User: The target is a glyoxalase-like domain-containing protein from Actinomycetes.

Target sequence: MRSRILAVAVDCHDAEALARFWSRALGYQEVRRWRDDKGVEYVDIGSDDQEMVVFQPVGEDKVVKNRLHLDLVPEGGSQADEVARLVELGARVLSDDDDLPWVVLADPEGNEFCVLPPRQAG

Starting nanobody: EVQLVESGGGLVQAGGSLRLSCAASGFTFRIISLYWYRQAPGKEREWVAAILRTQMTIYADSVKGRFTISRDNSKNTVYLQMNSLKPEDTAVYYCNVGVEVSEGLYGFYWGQGTQVTVSS

Predicted structure:
């Protein structure tokens, strides 16, 4: 017996804004949107009607660095082109280092993630 | 208190050039990234260019080849050299600075903006 990862849940203040950013970043679509009994609206994104990321509104602020983050690779184009694309979508660069192959970014609510070099670079 | 002061905006004819400056003060944090954004009347603010700690520069497609971002770390100042200006470049230009305020915590601060008007 074992479990599998169904989806990654992200606590946030603005589920719609984060869902819009991450859908464009990952090439996902909104799969469902639903409200709980307190009227809080959740947004799920993914592909082929399967949620992959779920955005859950909460009241508390992020006050420390996340201990989990996504590692992304560009699918088409260079790492620099992908960083520029993500910044245009609303991300911000948190660190870069000549000696390391990845760039650390934040999404619009400050969630850290990395962009690595493309896997099939020439 | 972090303060950002943009300058260098103005009225210029199409095809002309301007150089914007943004001076940052009021902090002891390490600057990690510097950005220019712009906002035209009735439109959302859009990203223009960024320069990273490693001096890597990135640009929106609409300004590639015409605009150049640079920084002078000794003056805590970022610059935007804007050449071959077009009427669609008319906007209020804002600088934004990213700093590490403590280990693993980041802050992003906006300036007040400087108006750029490009006449045809």
């Amino acid at each position: 017996m074992r479990s599998r990862i169904l989806a990654v849940a992200v606590d946030c203040h603005d589920a719609e804004a984060l869902a819009r950013f991450w859908s464009r970043a990952l090439g996902y679509q909104e799969v469902r949107r639903w409200r709980d009994d307190k009227g809080v609206e959740y947004v799920d994104i993914g592909s082929d009607d399967q949620e992959m990321v779920v955005f859950q509104p909460v009241g508390e602020d992020k006050v420390v660095k996340n201990r989990l983050h996504l590692d992304l690779v560009p699918e088409g184009g260079s790492q620099a082109d992908e960083v520029a694309r993500l910044v245009e979508l609303g991300a911000r660069v948190l660190s870069d280092d000549d000696d390391l192959p990845w760039v650390v970014l934040a999404d619009p609510e400050g969630n850290e993630f990395c962009v690595l070099p493309p896997r099939q670079a020439g | 208190e972090v303060q950002l002061v943009e300058s260098g905006g103005g009225l210029v004819q199409a095809g002309g050039s301007l150089r914007l400056s943004c001076a940052a003060s009021g902090f002891t944090f390490r600057i990690i990234s510097l950005y220019w954004y712009r906002q035209a009347p009735g439109k959302e603010r859009e990203w223009v260019a960024a320069i990273l700690r490693t001096q890597m520069t990135i640009y929106a497609d609409s300004v590639k080849g015409r605009f150049t971002i640079s920084r002078d770390n000794s003056k805590n100042t970022v610059y935007l050299q804007m050449n071959s200006l077009k009427p669609e470049d008319t906007a209020v230009y804002y600088c934004n600075v990213g700093v590490e305020v403590s280990e693993g915590l980041y802050g992003f601060y906006w300036g007040q903006g400087t108006q750029v008007t490009v006449s045809s």

Advisor: Every structure and outcome here is computed, and nothing has been measured.

User: The first trial combines I32V and S33N in CDR1 with L52F and Y59L in CDR2. What happens?

Advisor: Predicted binding is greatly reduced, so the starting design remains the parent, on which further mutations are made. There, binder Ile32 rests on target Leu94 and binder Leu52 on target Val93 and Asp96, while the binder's Ser33 and Tyr59 only graze the surface. The variant has no reliable pose, and no single mutation can be blamed.

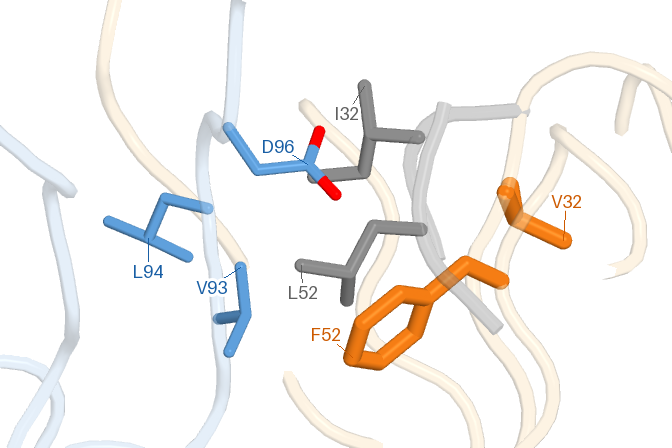
L52F and I32V near target Val93, Leu94 and Asp96, with old side chains gray, new ones orange and target residues blue. These views use one predicted model apiece and draw its polar contacts as dashes; some don't hold up in repeat predictions, and the text doesn't count them.

User: What about Y35F, R53S, T54R and F108M, spread over all three CDRs?

Advisor: This set is far inferior by the score. In the parent, binder Tyr35 and Arg53 hydrogen-bond to the target backbone at Val93 and Asp96, respectively. Binder Thr54 also bonds to target Asp96, and binder Phe108 covers target Arg92 and Leu94. Disturbing so much at once may be why the variant cannot be confidently placed.

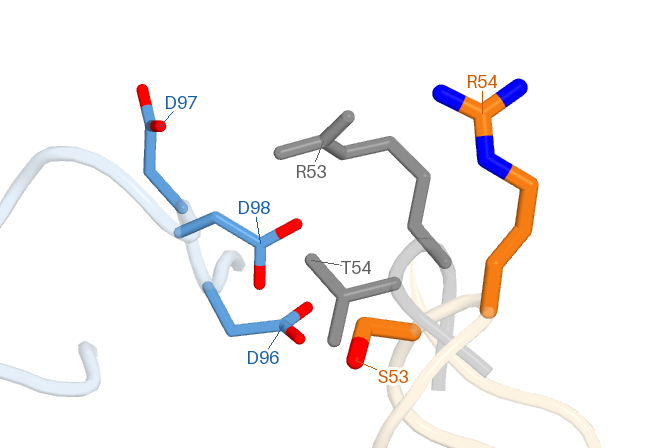
T54R and R53S, laid onto the parent's pose, by target Asp96, Asp97 and Asp98.

User: And Y35D, I58V, Y59R and Y106W?

Advisor: They are predicted to destabilize the complex severely, leaving its geometry uncertain. In the parent, Ile58 of CDR2 meets target Ala84, and Tyr106 of CDR3 meets target Leu94. Resizing both, while swapping binder Tyr35 for a short acid, plausibly spoils the fit.

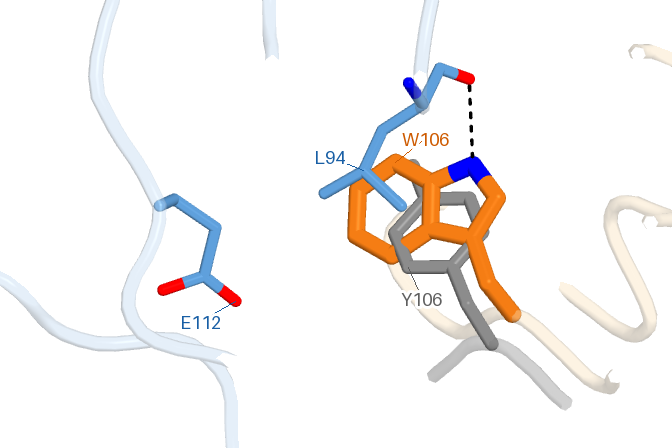
Y106W with target Leu94 and Glu112.

User: Suppose only CDR3 changes, with Y106F and F108I.

Advisor: The pair underperforms badly in silico. Both original rings lie against target Leu94, and no trustworthy pose emerges for their replacements. Keeping these positions hydrophobic is apparently not enough.

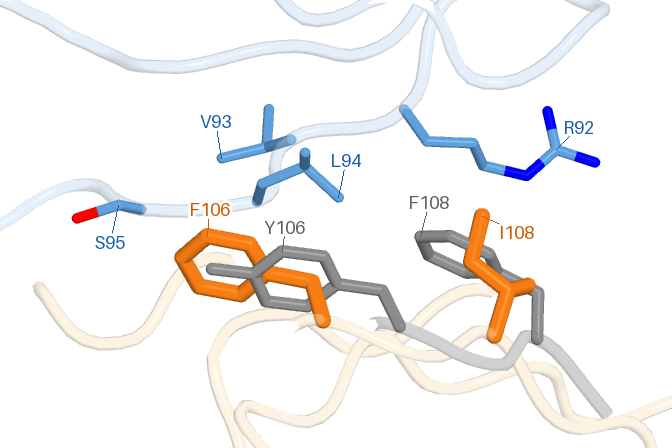
F108I and Y106F along target Arg92 to Ser95.

User: How does Y106R do alone?

Advisor: Predicted binding is sharply reduced. The binder gives up an aromatic ring against target Leu94 for a flexible, charged side chain, probably a poor partner for leucine. The new contacts are too uncertain to describe.

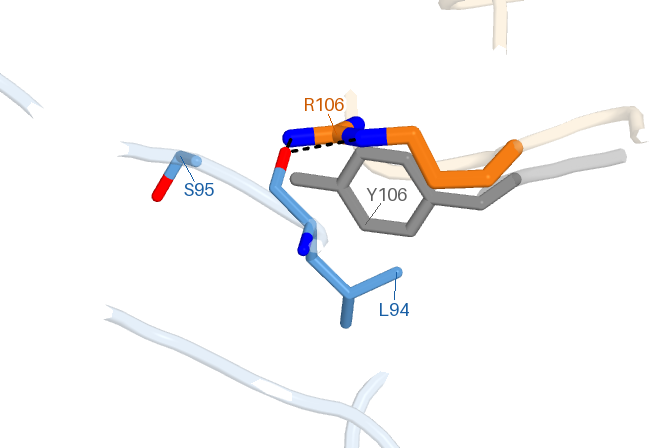
Y106R beside target Leu94 and Ser95.

User: What do L52K in CDR2 and G104K in CDR3 do?

Advisor: They make the design far inferior by the score, with no dependable pose. One lysine replaces the binder's nonpolar contact with target Val93. The other replaces a glycine that skims target Lys65 and Glu112. Added charge or bulk at either site could be responsible.

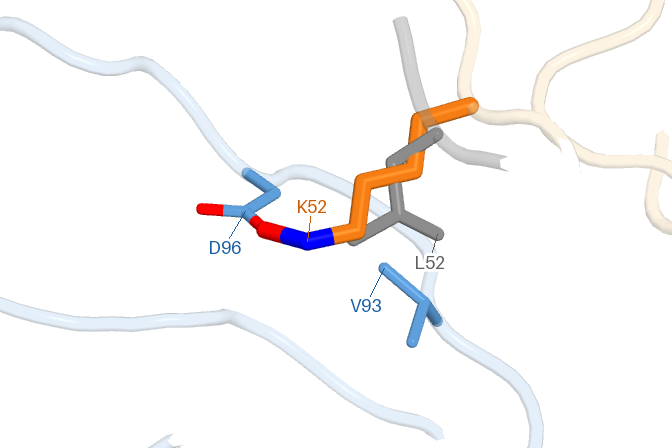
L52K near target Val93 and Asp96.

User: What about T54H in CDR2?

Advisor: It underperforms in silico. Binder Thr54 hydrogen-bonds to target Asp96 and nestles along the acidic loop from there to Asp98. Histidine bonds to and touches only target Asp98, suggesting that a small hydroxyl side chain fits this loop better.

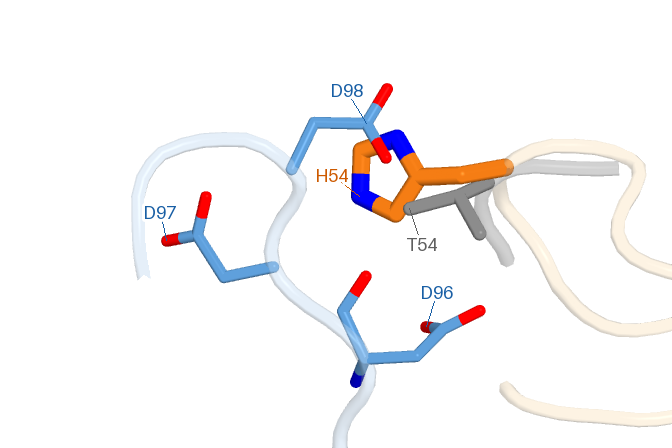
T54H at target Asp96, Asp97 and Asp98.

User: And F108Y in CDR3?

Advisor: Predicted binding is essentially unchanged, and the parent stays. The tyrosine keeps the contact with target Arg92 but not Leu94. Target Val87 now meets binder Ile58 instead of Tyr35, and binder Asp61 approaches the like-charged target Glu88. Reaching target Leu94 from this position seems dispensable.

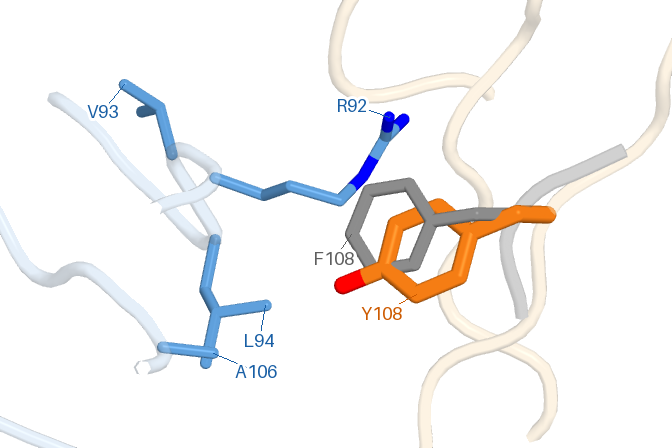
F108Y with target Arg92, Val93 and Leu94.

User: How about Y35F in CDR1 with N96Q in CDR3?

Advisor: Together they are predicted to destabilize the complex greatly. Phenylalanine lacks the hydroxyl that lets binder Tyr35 bond to the backbone of target Val93, and glutamine lengthens binder Asn96, which bonds to target Arg92. Both bonds may suffer, though there is no reliable pose to confirm it.

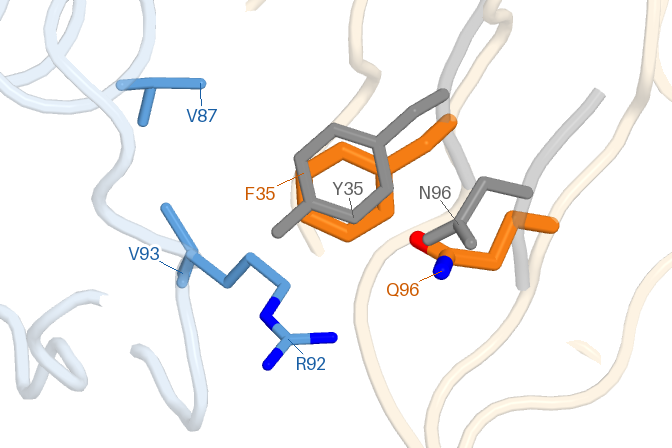
Y35F and N96Q near target Val87, Arg92 and Val93.

User: What does S33T in CDR1 do?

Advisor: It is superior by the score and becomes the parent. Serine hardly reaches target Val93, whereas threonine packs against it, its extra methyl group probably filling a small gap.

Elsewhere, binder Arg53 gains packing with target Asp96 and binder Ile58 with target Val87, while binder Asp61 nears target Glu88. Binder Ile32 eases off target Leu94, and binder Thr54 off target Asp98.

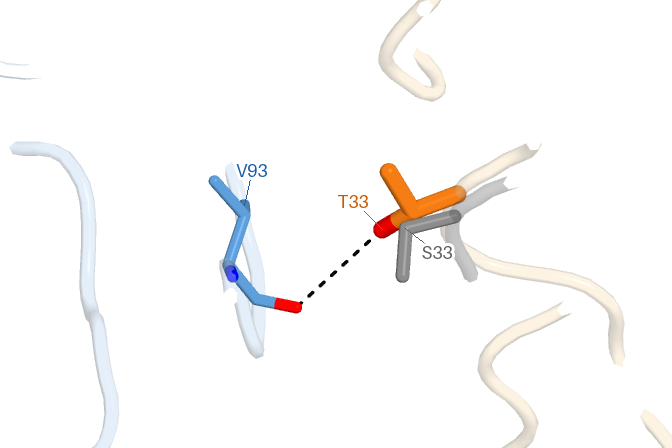
S33T beside target Val93.

User: On that parent, what about T54K?

Advisor: Predicted binding is reduced. Lysine forms a salt bridge with target Asp96 but gives up threonine's hydrogen bonds to it, and binder Arg53 stops packing there. Opposite charge seemingly cannot make up for well-placed hydrogen bonds.

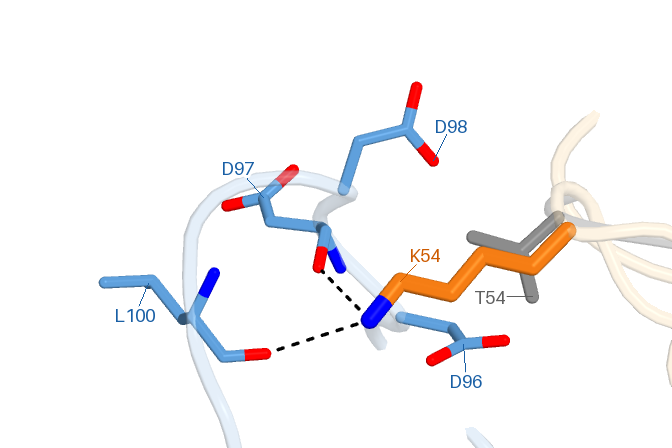
T54K with target Asp96, Asp97 and Asp98.

User: And I58Y in CDR2?

Advisor: This one is inferior by the score. Isoleucine sits on the target helix at Val83, Ala84 and Val87, and tyrosine trades Val87 for Ala80. Binder Thr54 also loses its hydrogen bonds to target Asp96 and its contact with Asp97, so the bulky ring may displace CDR2.

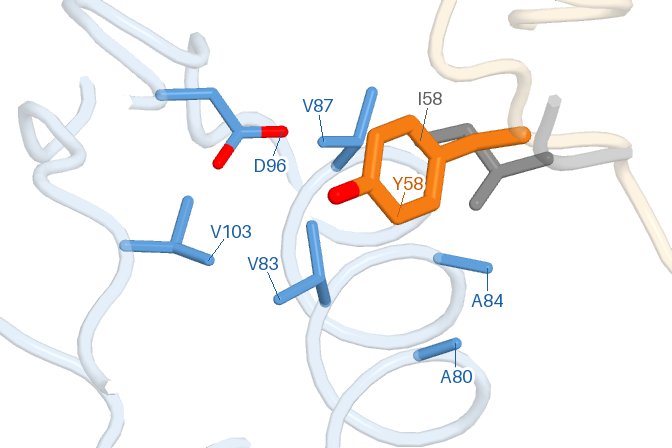
I58Y among target Ala80, Val83, Ala84 and Val87.

User: How does Y106L fare?

Advisor: It underperforms the parent in silico. Leucine still touches target Leu94, binder Thr54 regains target Asp98, and binder Lys64 forms a salt bridge with target Asp81. These contacts do not explain the decline.

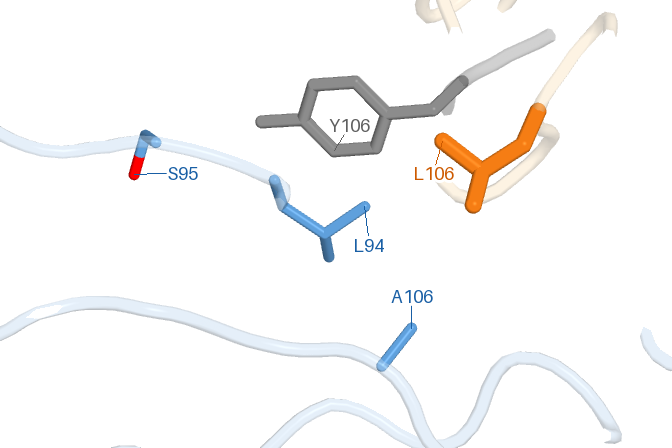
Y106L near target Leu94 and Ser95.

User: What about I32T and T33Y in CDR1 with G104D and F108I in CDR3?

Advisor: Predicted binding is heavily reduced, and the pose is unresolved. Tyrosine may be too large where binder Thr33 meets target Val93. However, the binder also loses its ring over target Arg92 and Leu94 and changes two peripheral residues, so the cause stays open.

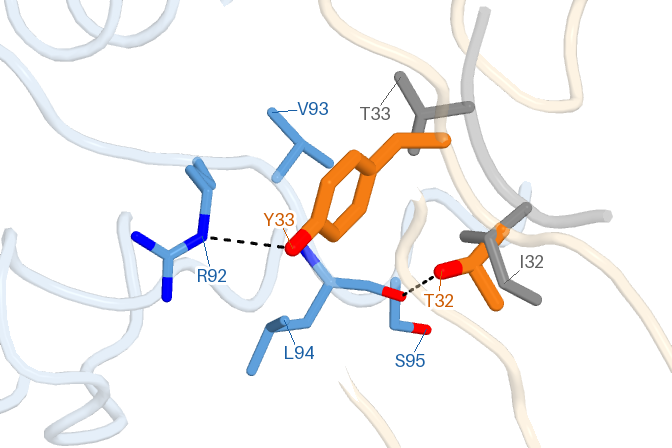
T33Y and I32T along target Arg92 to Ser95.

User: And R53L alone, in CDR2?

Advisor: It is predicted to destabilize the complex substantially. Binder Arg53 hydrogen-bonds to and lies against target Asp96, and forms a salt bridge with target Asp97. Leucine merely brushes Asp96, and binder Ile58 loses target Val87. A nonpolar side chain appears ill suited to this acidic loop.

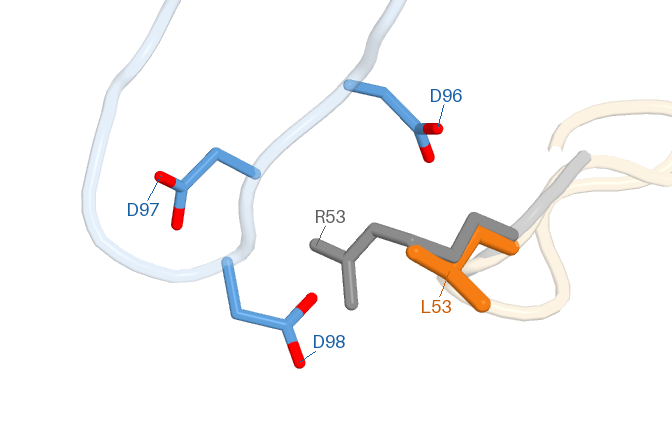
R53L at target Asp96, Asp97 and Asp98.

User: What happens with I31K in CDR1 and F108Q in CDR3?

Advisor: The pair outperforms the parent in silico, and both mutations are carried forward. Binder position 31 has no steady target contact before or after. Binder Gln108 keeps target Arg92 but lets go of Leu94, while binder Arg53 loses its packing on target Asp96 and its bond to that residue's backbone. A polar amide may suit the target's arginine, but the contacts do not clearly explain the gain, and neither mutation is tested alone.

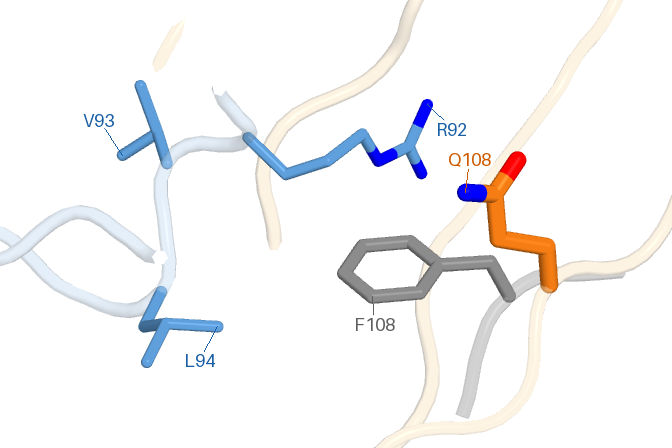
F108Q beside target Arg92, Val93 and Leu94.

User: How about T33S, Y35L, I58M and L105I?

Advisor: By the score they are far inferior, and no convincing pose appears. The set undoes the earlier threonine gain at target Val93 and removes the tyrosine hydroxyl that bonds to its backbone. It also reshapes binder Ile58 on the helix and Leu105, a CDR3 residue against target Lys62 and Val63. Any of these could contribute.

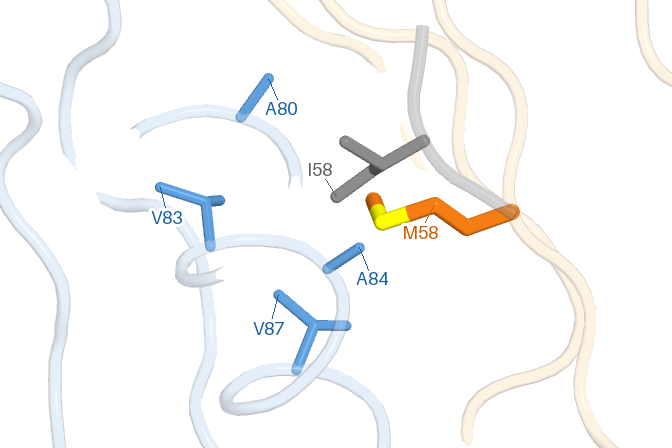
I58M with target Ala80, Val83, Ala84 and Val87.

User: And Y35K, R53Q, I58L and G98D?

Advisor: Predicted binding is improved, and all four mutations are kept. In CDR3, binder Gly98 scarcely meets target Arg92, whereas the new aspartate forms a salt bridge with it and also touches target Leu94. Binder Lys35 preserves the bond to the backbone of target Val93 and packs there instead of on Arg92. Binder Gln53 keeps a backbone hydrogen bond to target Asp96 and adds a bond to the target's Asp98. Binder Leu58 holds target Val83 and Ala84, exchanging Val87 for Ala80.

Elsewhere, binder Leu52 gains target Val103, while binder Tyr37 and Asn96 lose their hydrogen bonds to target Arg92. The salt bridge may compensate, but no mutation can be credited individually.

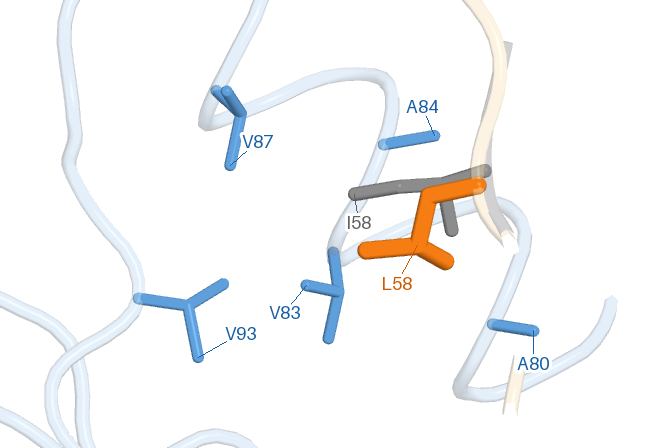
I58L among target Ala80, Val83, Ala84 and Val87.

User: Which design is best overall?

Advisor: That latest one, which carries I31K, S33T, Y35K, R53Q, I58L, G98D and F108Q. It is far superior to the start by the score, and its interface is confidently predicted.

Final sequence: EVQLVESGGGLVQAGGSLRLSCAASGFTFRKITLKWYRQAPGKEREWVAAILQTQMTLYADSVKGRFTISRDNSKNTVYLQMNSLKPEDTAVYYCNVDVEVSEGLYGQYWGQGTQVTVSS

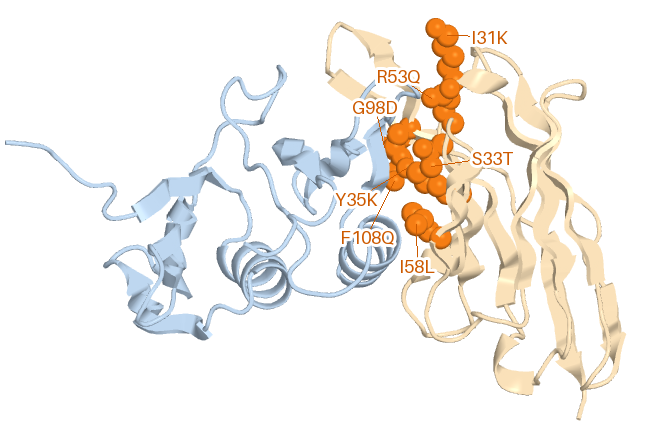
The whole final complex, with the target pale blue, the binder pale orange and side chains that differ from the start as orange spheres.

User: What does this target want from a binder?

Advisor: Along the target strand from Arg92 to Leu94, the predictions favor a compact threonine at binder position 33, a long hydrogen-bond donor at 35 and tyrosine at 106. Binder Asp98 and Gln108 meet target Arg92, though they, like Lys35, are supported only in combinations.

At the target's acidic loop, they favor hydrogen bonding, with a polar residue at binder position 53, threonine at 54 and the nonpolar Leu52 alongside. On the target helix, they favor isoleucine or leucine at binder position 58, together with framework Trp47, which is never varied.

They disfavor leucine at binder position 53, histidine or lysine at 54, tyrosine at 58, and arginine or leucine at 106. In these models, a new salt bridge is no guarantee of improvement, so weigh it against the hydrogen bonds and packing it displaces.